# A nanobody against chromosome 2 open reading frame 76, mutation by mutation

Target, chromosome 2 open reading frame 76 from Euteleostomi (possibly a single domain): MAGERLSYPEDLDVPAVVTVRLIRSFEQRNFKPVVFQQVSLNQTVQDFMRCVRDDIAAREGLPPPFRKYGYDTMKIIHQAHGSKTNELVMSLDDDEKLILQDDQTLRAAGVANETEVGFFRKEDYVFYKANPKSKW

Starting nanobody (VHH): EVQLLESGGGEVQPGGSLRLSCAASGFTVSDNYMSWYRQAPGKQREWVSVIYRSGFTFYAESVKGRFTISRDNAKNTLYLQMSSLRAEDTAVYYCAKAKSNSPTPEYYWGQGTLVTVKP

The predicted pose of the binder on its target:
Amino acid sequence: MAGERLSYPEDLDVPAVVTVRLIRSFEQRNFKPVVFQQVSLNQTVQDFMRCVRDDIAAREGLPPPFRKYGYDTMKIIHQAHGSKTNELVMSLDDDEKLILQDDQTLRAAGVANETEVGFFRKEDYVFYKANPKSKW
Amino acid sequence: EVQLLESGGGEVQPGGSLRLSCAASGFTVSDNYMSWYRQAPGKQREWVSVIYRSGFTFYAESVKGRFTISRDNAKNTLYLQMSSLRAEDTAVYYCAKAKSNSPTPEYYWGQGTLVTVKP
Repeated sequence: MAGERLSYPEDLDVPAVVTVRLIRSFEQRNFKPVVFQQVSLNQTVQDFMRCVRDDIAAREGLPPPFRKYGYDTMKIIHQAHGSKTNELVMSLDDDEKLILQDDQTLRAAGVANETEVGFFRKEDYVFYKANPKSKW
Repeated sequence: EVQLLESGGGEVQPGGSLRLSCAASGFTVSDNYMSWYRQAPGKQREWVSVIYRSGFTFYAESVKGRFTISRDNAKNTLYLQMSSLRAEDTAVYYCAKAKSNSPTPEYYWGQGTLVTVKP
């Protein structure tokens, strides 16, 4: 019986599991995670965002306000697995490294198996960063 | 009860085409991620393609441009159209349905259908 081998870094045919945290409000911590299975890391960020929007539009168990919000930006939430803490909020740091660019492949953008990304409106994020003392 | 029944395999010359079918029962194909995997002799089962509930499709690089996954919602059937077949495509092909939305996916599998590409 062939044993399980570690995935080669160059094994482009192994699909990933990616958790997408849909964020409607940073201030209110109004978010819902949705798991996507069999994600090709060779697709572009733009294609993945379209795929997510189309999937969640009809997803059972997802409250209607989450289904058709204007999500347009993704940012990696969990890049390293060094900590057990449930730091549930997305870091406001490292946007240049962690915000996914539309024309990158998910792999080139740093997405790997079991990565979690936030999906949100850029306007909401920019506003929140400028006004971090907003009341909950 | 979830059941998956693959068919359409057979022998074909290099460069030829085949269409595989997966008749599903116990669930609705269009409400689920549906996928094809294959297993060549002496190798591990490998992912081939997926169709999402939304209709988006993705392919392993080794088959991209040659294989097309599709579904017929009225017949509750998943398809894999294979063209430009090569010897390395010889394998038992399986359709698969995820059991849950879990981050650690487990699958229902069919019995498989054999595709042989003759030299």

The site combined a target loop running through Q37, Q38 and S40, the nearby strand residue V35, and a helix presenting R50, C51, D54 and D55, with R59 just beyond. The binder's CDR2 lay across the helix and loop, CDR1 and CDR3 met target Q37 and Q38, and the framework reached target D13 and P15. Numbering is sequential along each chain and follows no antibody scheme.

All structures and outcomes here are a model's predictions, plausible but never checked by experiment. Mutations were always in the binder, and each round was compared with the working design, meaning the best one so far.

## The CDR2 face and the CDR3 loop

Round 1 changed V to N at position 50, N to I at position 101 and P to Q at position 105, and scored far below the starting design. Binder V50 had rested on target Q38 and binder P105 on target Q37, while position 101 only grazed the surface. The variant could not be placed reliably. Making two compact nonpolar contacts polar may have been the cost.

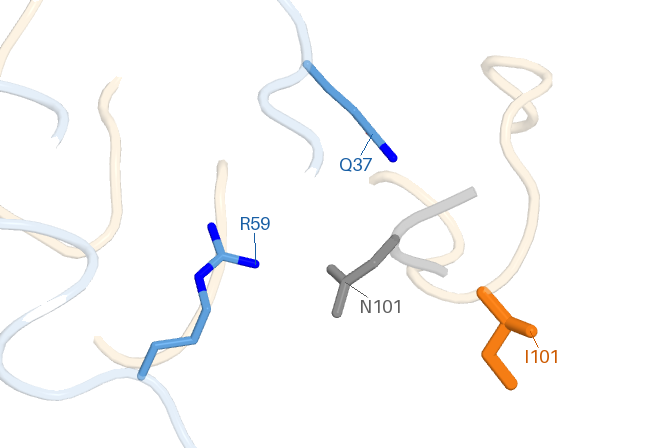
N to I at position 101, laid onto the earlier pose, with the old side chain gray, the new one orange and target Q37 and R59 blue. Only one of the repeated predictions is pictured each time, with dashes for its possible hydrogen bonds; the discussion ignores those that don't recur across predictions.

Round 2 changed F to H at position 56, N to H at position 101 and P to Y at position 103. The modelled interaction got stronger, and this became the working design. Binder F56 had lain against target R50, C51 and D54; histidine gave up the R50 contact but added a hydrogen bond to D54. A flat ring that can donate a hydrogen bond suits an exposed carboxylate, so this is a plausible source of the gain, though it was not isolated. Binder H101 remained peripheral, and Y103 met target V35 as proline had.

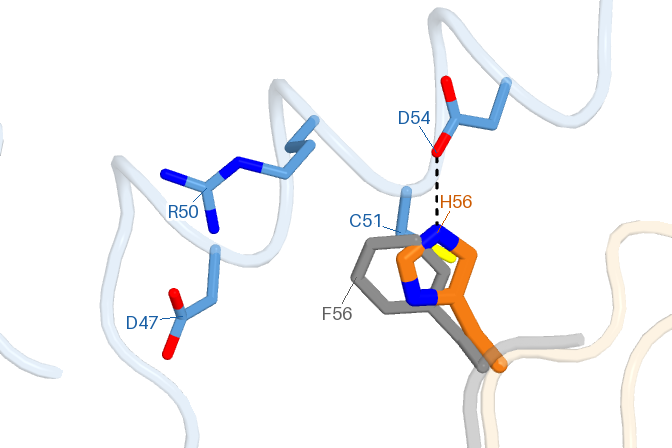
F to H at position 56, beside target D47, R50, C51 and D54.

Round 3 tried Y to N at position 33, F to Y at position 58 and H back to N at position 101. By the model, the result was much less likely to bind. Binder Y33 had touched target Q37 and hydrogen-bonded to R59, while binder F58 covered target S40, Q43 and C51. No dependable pose emerged to show whether the lost ring, the added hydroxyl or the reversion mattered most.

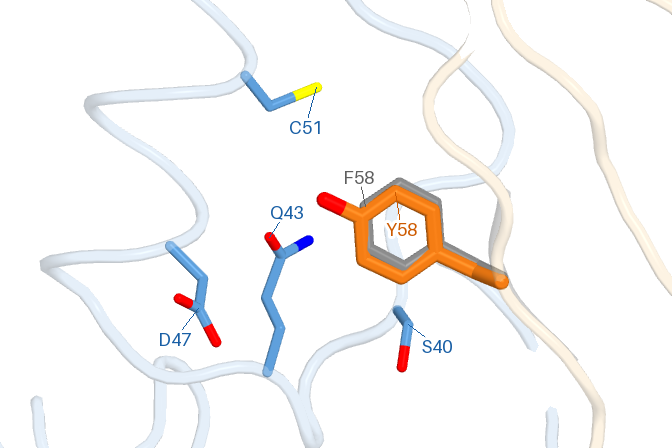
F to Y at position 58, laid onto the earlier pose near target S40, Q43, D47 and C51.

Round 4 combined H to L at position 56, F to L at position 58 and Y to W at position 107, and scored far below the working design. The new contacts were uncertain, but leucine could not have kept binder H56's hydrogen bond to target D54, and it offered less flat surface than binder F58. The binder's Y107 had only brushed target Q37 and Q38.

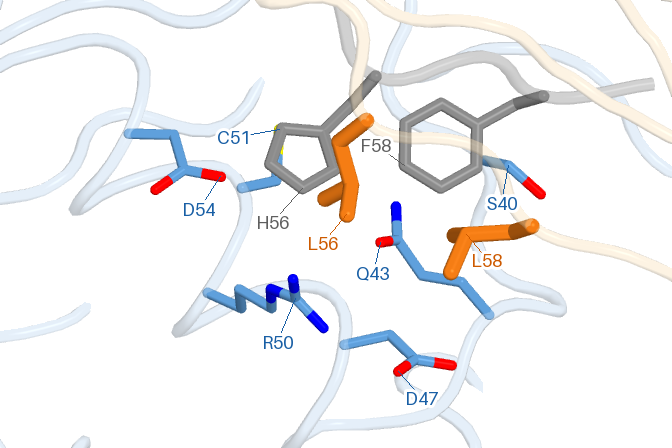
H to L at position 56 and F to L at position 58, with target S40, Q43, C51 and D54.

In round 5 the mutations were H to M at position 56, P to T at position 105 and E to Y at position 106. The modelled interaction became much weaker, with no clear placement. Methionine could not donate the bond to target D54 either, and threonine may have loosened the loop where proline had touched target V17 and Q37. Binder E106 had made no lasting contact.

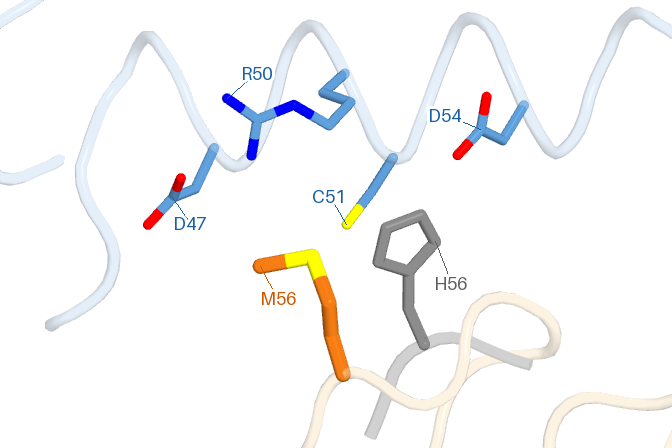
H to M at position 56, with target D47, R50, C51 and D54.

## Around target Q37 and Q38

Round 6 changed Y to S at position 33, S to Y at position 100 and S to G at position 102, making binding far less likely by the model. Binder S100 and S102 had both held target Q37 through backbone hydrogen bonds, which depend on loop shape. A bulky ring and a flexible glycine might have disturbed that shape, and binder Y33's ring was gone too. The pose was too uncertain to check this.

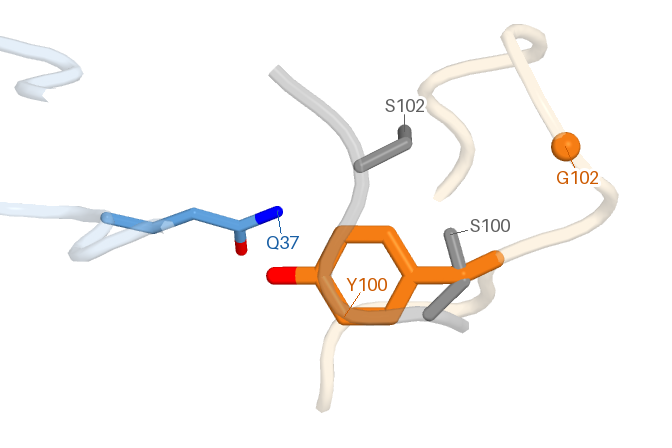
S to Y at position 100 and S to G at position 102, laid onto the earlier pose beside target Q37.

Round 7 introduced S to D at position 35, V to S at position 50 and Y to W at position 108. It scored far below the working design and found no settled position on the target. Binder S35 had hydrogen-bonded to target Q38, with binder V50 pressed against the same residue, while binder Y108 had no regular partner. Adding a charge and removing nonpolar surface around that glutamine probably made a poorer pocket for it.

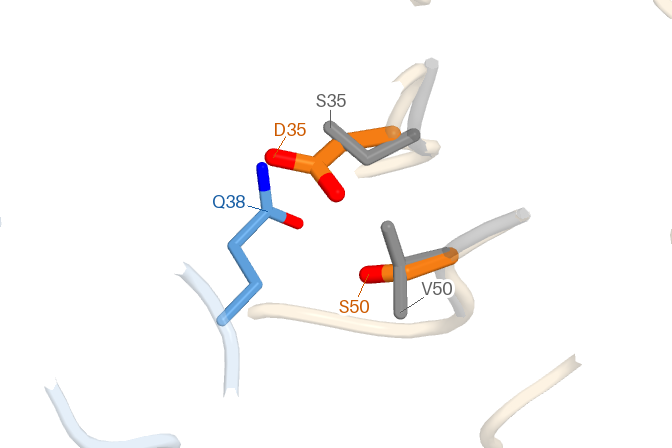
V to S at position 50 and S to D at position 35, laid onto the earlier pose around target Q38.

## Between the target loop and helix

Round 8 made three mutations: Y to W at position 52, H back to F at position 56 and K to S at position 99. The modelled interaction got much weaker. Binder W52 reached target F36, V39 and F48 and kept the bond to the Q38 backbone, but lost tyrosine's bond to the Q37 backbone. Binder Y33, Y37 and S99 formed new hydrogen bonds to the target loop. Meanwhile, the bonds from binder positions 33, 56 and 100 to target R59, D54 and Q37 disappeared. The interface seemed to have rearranged, and the new contacts did not compensate.

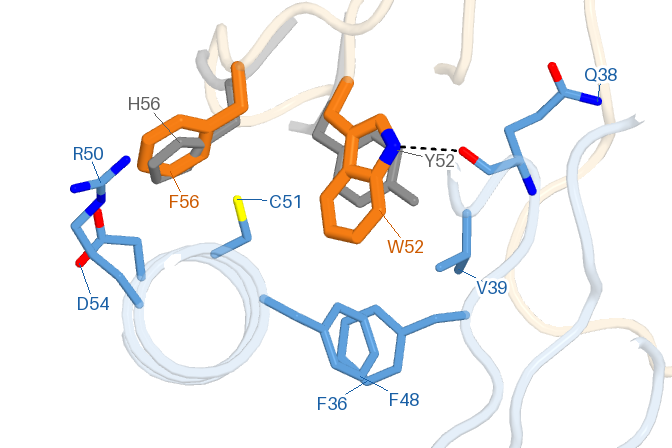
Y to W at position 52 and H to F at position 56, among target F36, Q38, V39, F48, C51 and D54.

Round 9 tested H to G at position 56, Y to I at position 103 and E to L at position 106. The model judged this much less likely to bind and gave no trustworthy pose. Glycine removed the side chain that had met target C51 and D54. Isoleucine might seem a natural partner for target V35, where binder Y103 had sat, but its own effect could not be separated.

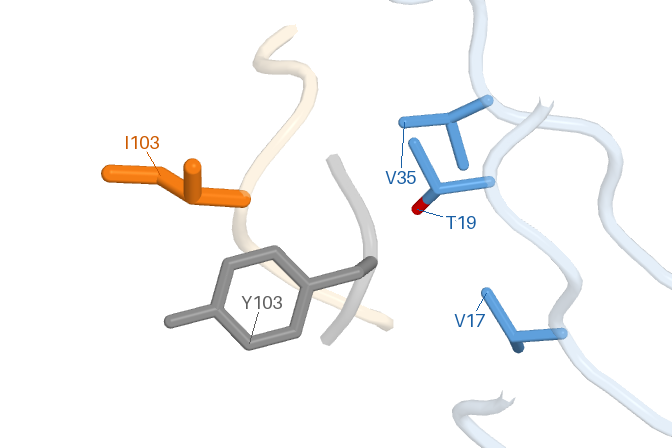
Y to I at position 103, laid onto the earlier pose near target V17, T19 and V35.

Round 10, with Y to W at position 33, H to T at position 56 and S to T at position 102, scored below the working design. Binder W33 spread over target F36 through V39 and C51, and hydrogen-bonded to D55 in place of R59. Binder T102 kept the backbone bond to target Q37. However, binder T56 made no consistent contact, and binder A60 left target D13. Those losses may have outweighed whatever the larger ring offered.

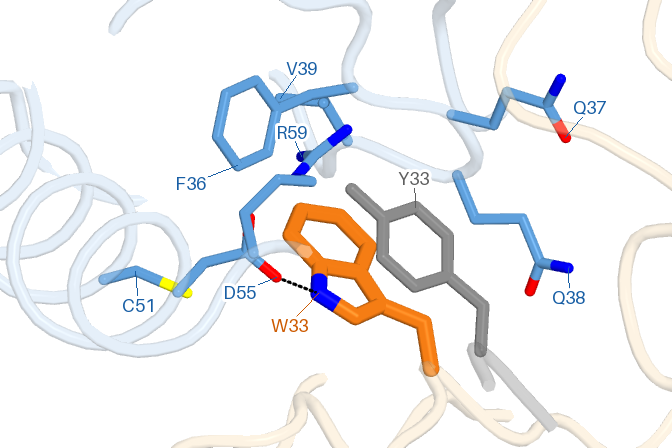
Y to W at position 33, with target F36, Q37, Q38, V39, C51, D55 and R59.

Round 11 changed F to R at position 58, S to V at position 100 and Y to D at position 103. The modelled interaction weakened sharply, leaving the binder's placement unresolved. Charges replaced the rings that had covered target S40, Q43 and C51 on one side and V35 on the other. Charged groups are costly to strip of water, and none of those target residues offered an opposite charge. Valine may also have strained the backbone bonded to target Q37.

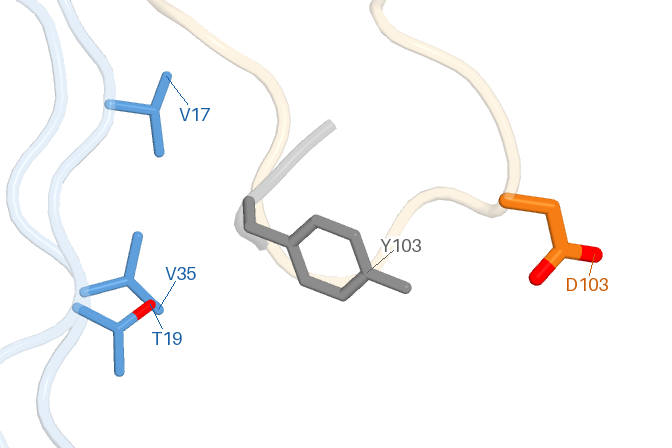
Y to D at position 103, laid onto the earlier pose near target V17, T19 and V35.

Round 12 changed Y to F at position 52, S to A at position 54 and S to N at position 100. It scored above the working design and replaced it. Without its hydroxyl, binder F52 lost the bonds to the target Q37 and Q38 backbone, but lay against Q38 and C51. Binder A54 touched target D54 as serine had. Binder N100 added a side-chain hydrogen bond to target Q37, and binder Y33 switched its bond from target R59 to D55. Together these may have repaid the loss.

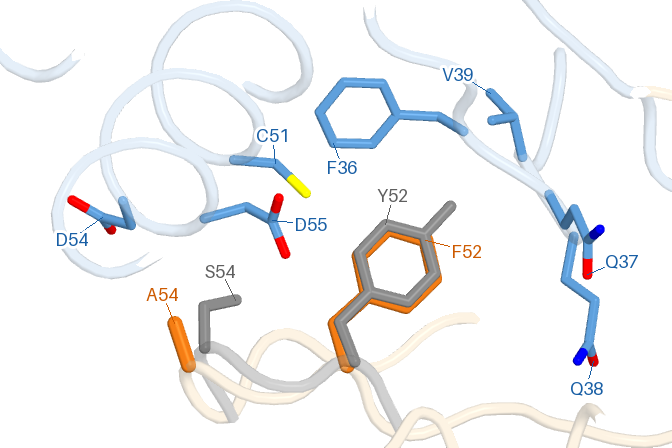
Y to F at position 52 and S to A at position 54, with target Q37, Q38, C51, D54 and D55.

## The edge near target D55 and R59

Round 13 brought R to H at position 53, H to W at position 101 and T to A at position 104. By the model, binding became far less likely, and no convincing complex formed. Binder R53 had made a salt bridge with target D55 and a hydrogen bond to its backbone, despite the nearby positive charge of target R59. Histidine, shorter and mostly neutral, probably could not do the same. Binder H101 had made only glancing contact and T104 nothing steady, although either change could have altered the loop.

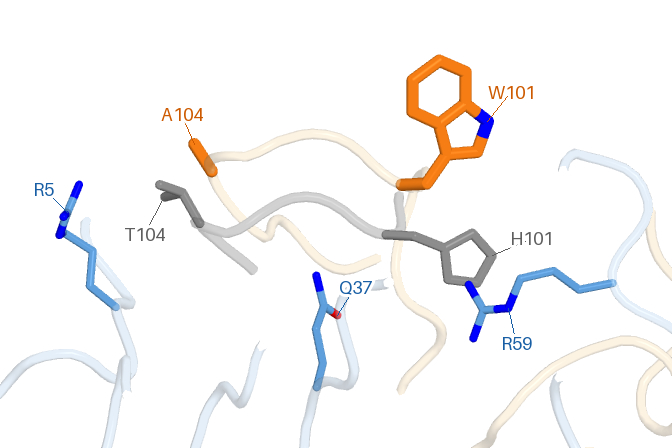
H to W at position 101 and T to A at position 104, laid onto the earlier pose with target R5, Q37 and R59.

Round 14 tried Y to S at position 33, H to R at position 56 and S to D at position 102, and the modelled interaction got much weaker. Binder Y33 had bonded to target D55, and the binder S102 backbone to target Q37. Arginine might have paired with target D54, but histidine had also been touching target R50, so repulsion was possible. Without a reliable pose, that remained a guess.

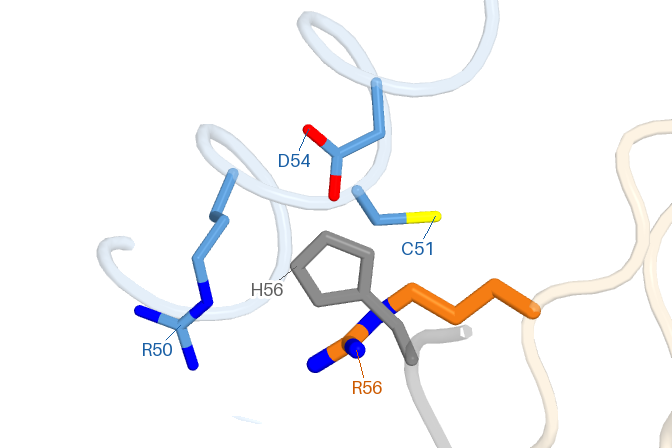
H to R at position 56, beside target R50, C51 and D54.

Round 15 combined Y to V at position 33, S to G at position 35 and Y to A at position 59. It scored far below the working design and could not be positioned with confidence. The hydroxyls that had bonded to target D55 and Q38 were both removed. Binder Y59 had no persistent target contact, so any effect there was presumably indirect.

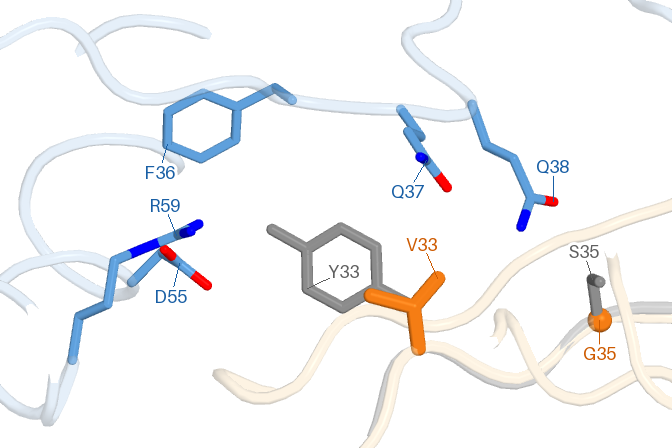
Y to V at position 33 and S to G at position 35, laid onto the earlier pose near target Q37, Q38, D55 and R59.

Round 16 changed Y to D at position 33, F back to Y at position 52 and N back to S at position 100. This variant was more likely to bind, by the model, and became the working design. Binder Y52 regained its bonds to the target Q37 and Q38 backbone, binder S62 gained a backbone bond to target D13, and binder H101 settled against target R59. On the other hand, binder S100 kept only the backbone bond to target Q37, binder F58 left target C51, and binder D33 traded a hydrogen bond to target D55 for a like charge beside it. The contacts did not fully explain the gain.

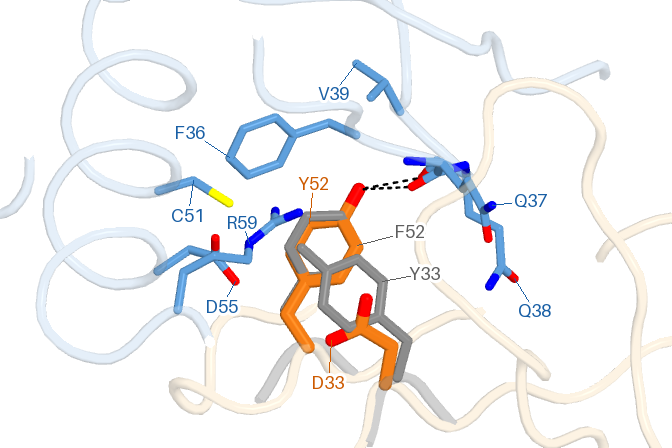
F to Y at position 52 and Y to D at position 33, with target Q37, Q38, C51, D55 and R59.

Round 17 changed D back to Y at position 33, S to G at position 102 and Y to L at position 107. It scored far below the working design. Binder Y33 removed the like-charge pairing and touched target Q37, and binder G102 kept its backbone bond. Yet binder L107 hardly reached target Q38, where tyrosine had rested. Binder R53 also lost its bond to the target D55 backbone, and binder S62 its bonds to target D13. A looser CDR3 may have shifted the whole binder.

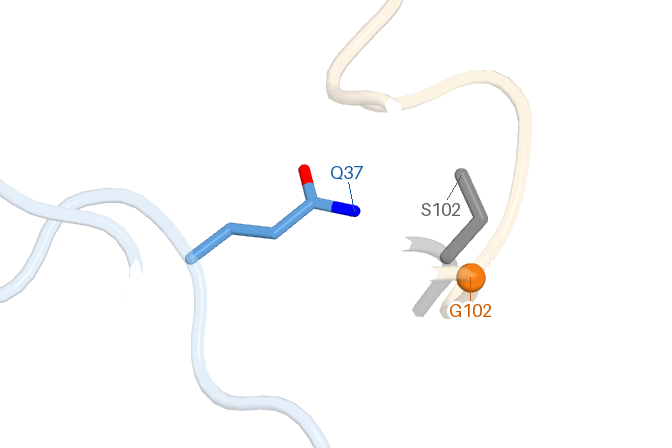
S to G at position 102, beside target Q37.

## The whole interface

The best design came from round 16. It scored far above the start, with a confidently predicted interface, and carried Y to D at position 33, S to A at position 54, F to H at position 56, N to H at position 101 and P to Y at position 103.

Final sequence: EVQLLESGGGEVQPGGSLRLSCAASGFTVSDNDMSWYRQAPGKQREWVSVIYRAGHTFYAESVKGRFTISRDNAKNTLYLQMSSLRAEDTAVYYCAKAKSHSYTPEYYWGQGTLVTVKP

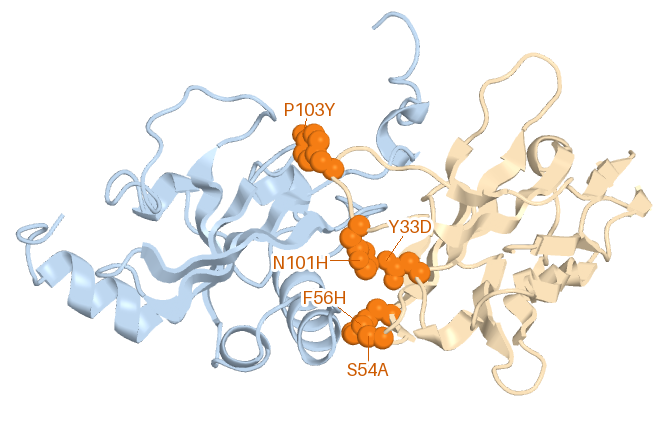
The final complex, with the target pale blue, the binder pale orange and side chains that differ from the start as orange spheres.

The predictions favored a binder that surrounded target Q38 with a small hydroxyl at position 35, a compact nonpolar residue at 50 and aromatic rings at 47 and 107. Target Q37 was best served by backbone bonds from binder positions 100 and 102, supported by proline at 105. Position 100 accepted serine or asparagine, and every improved design kept serine at 102. Binder position 52 accepted tyrosine or phenylalanine, with tyrosine also bonding to the target backbone.

Along the helix, the model preferred binder R53 for target D55 and binder H56 for target D54, with binder F58 covering the adjoining loop. Binder framework residues 60 to 62 held target D13. Position 33 was less clear: aspartate appeared in the best design despite its charge, but was never tested alone.

The predictions disfavored variants that replaced binder H56, put charges at 35, 58 or 103, made 50 polar or placed glycine at 102. Variants with tryptophan at 33 or 52 also scored lower, even though the ring reached more of the target. Since every round changed several residues together, these preferences are patterns across combinations, and no single mutation was shown to cause them.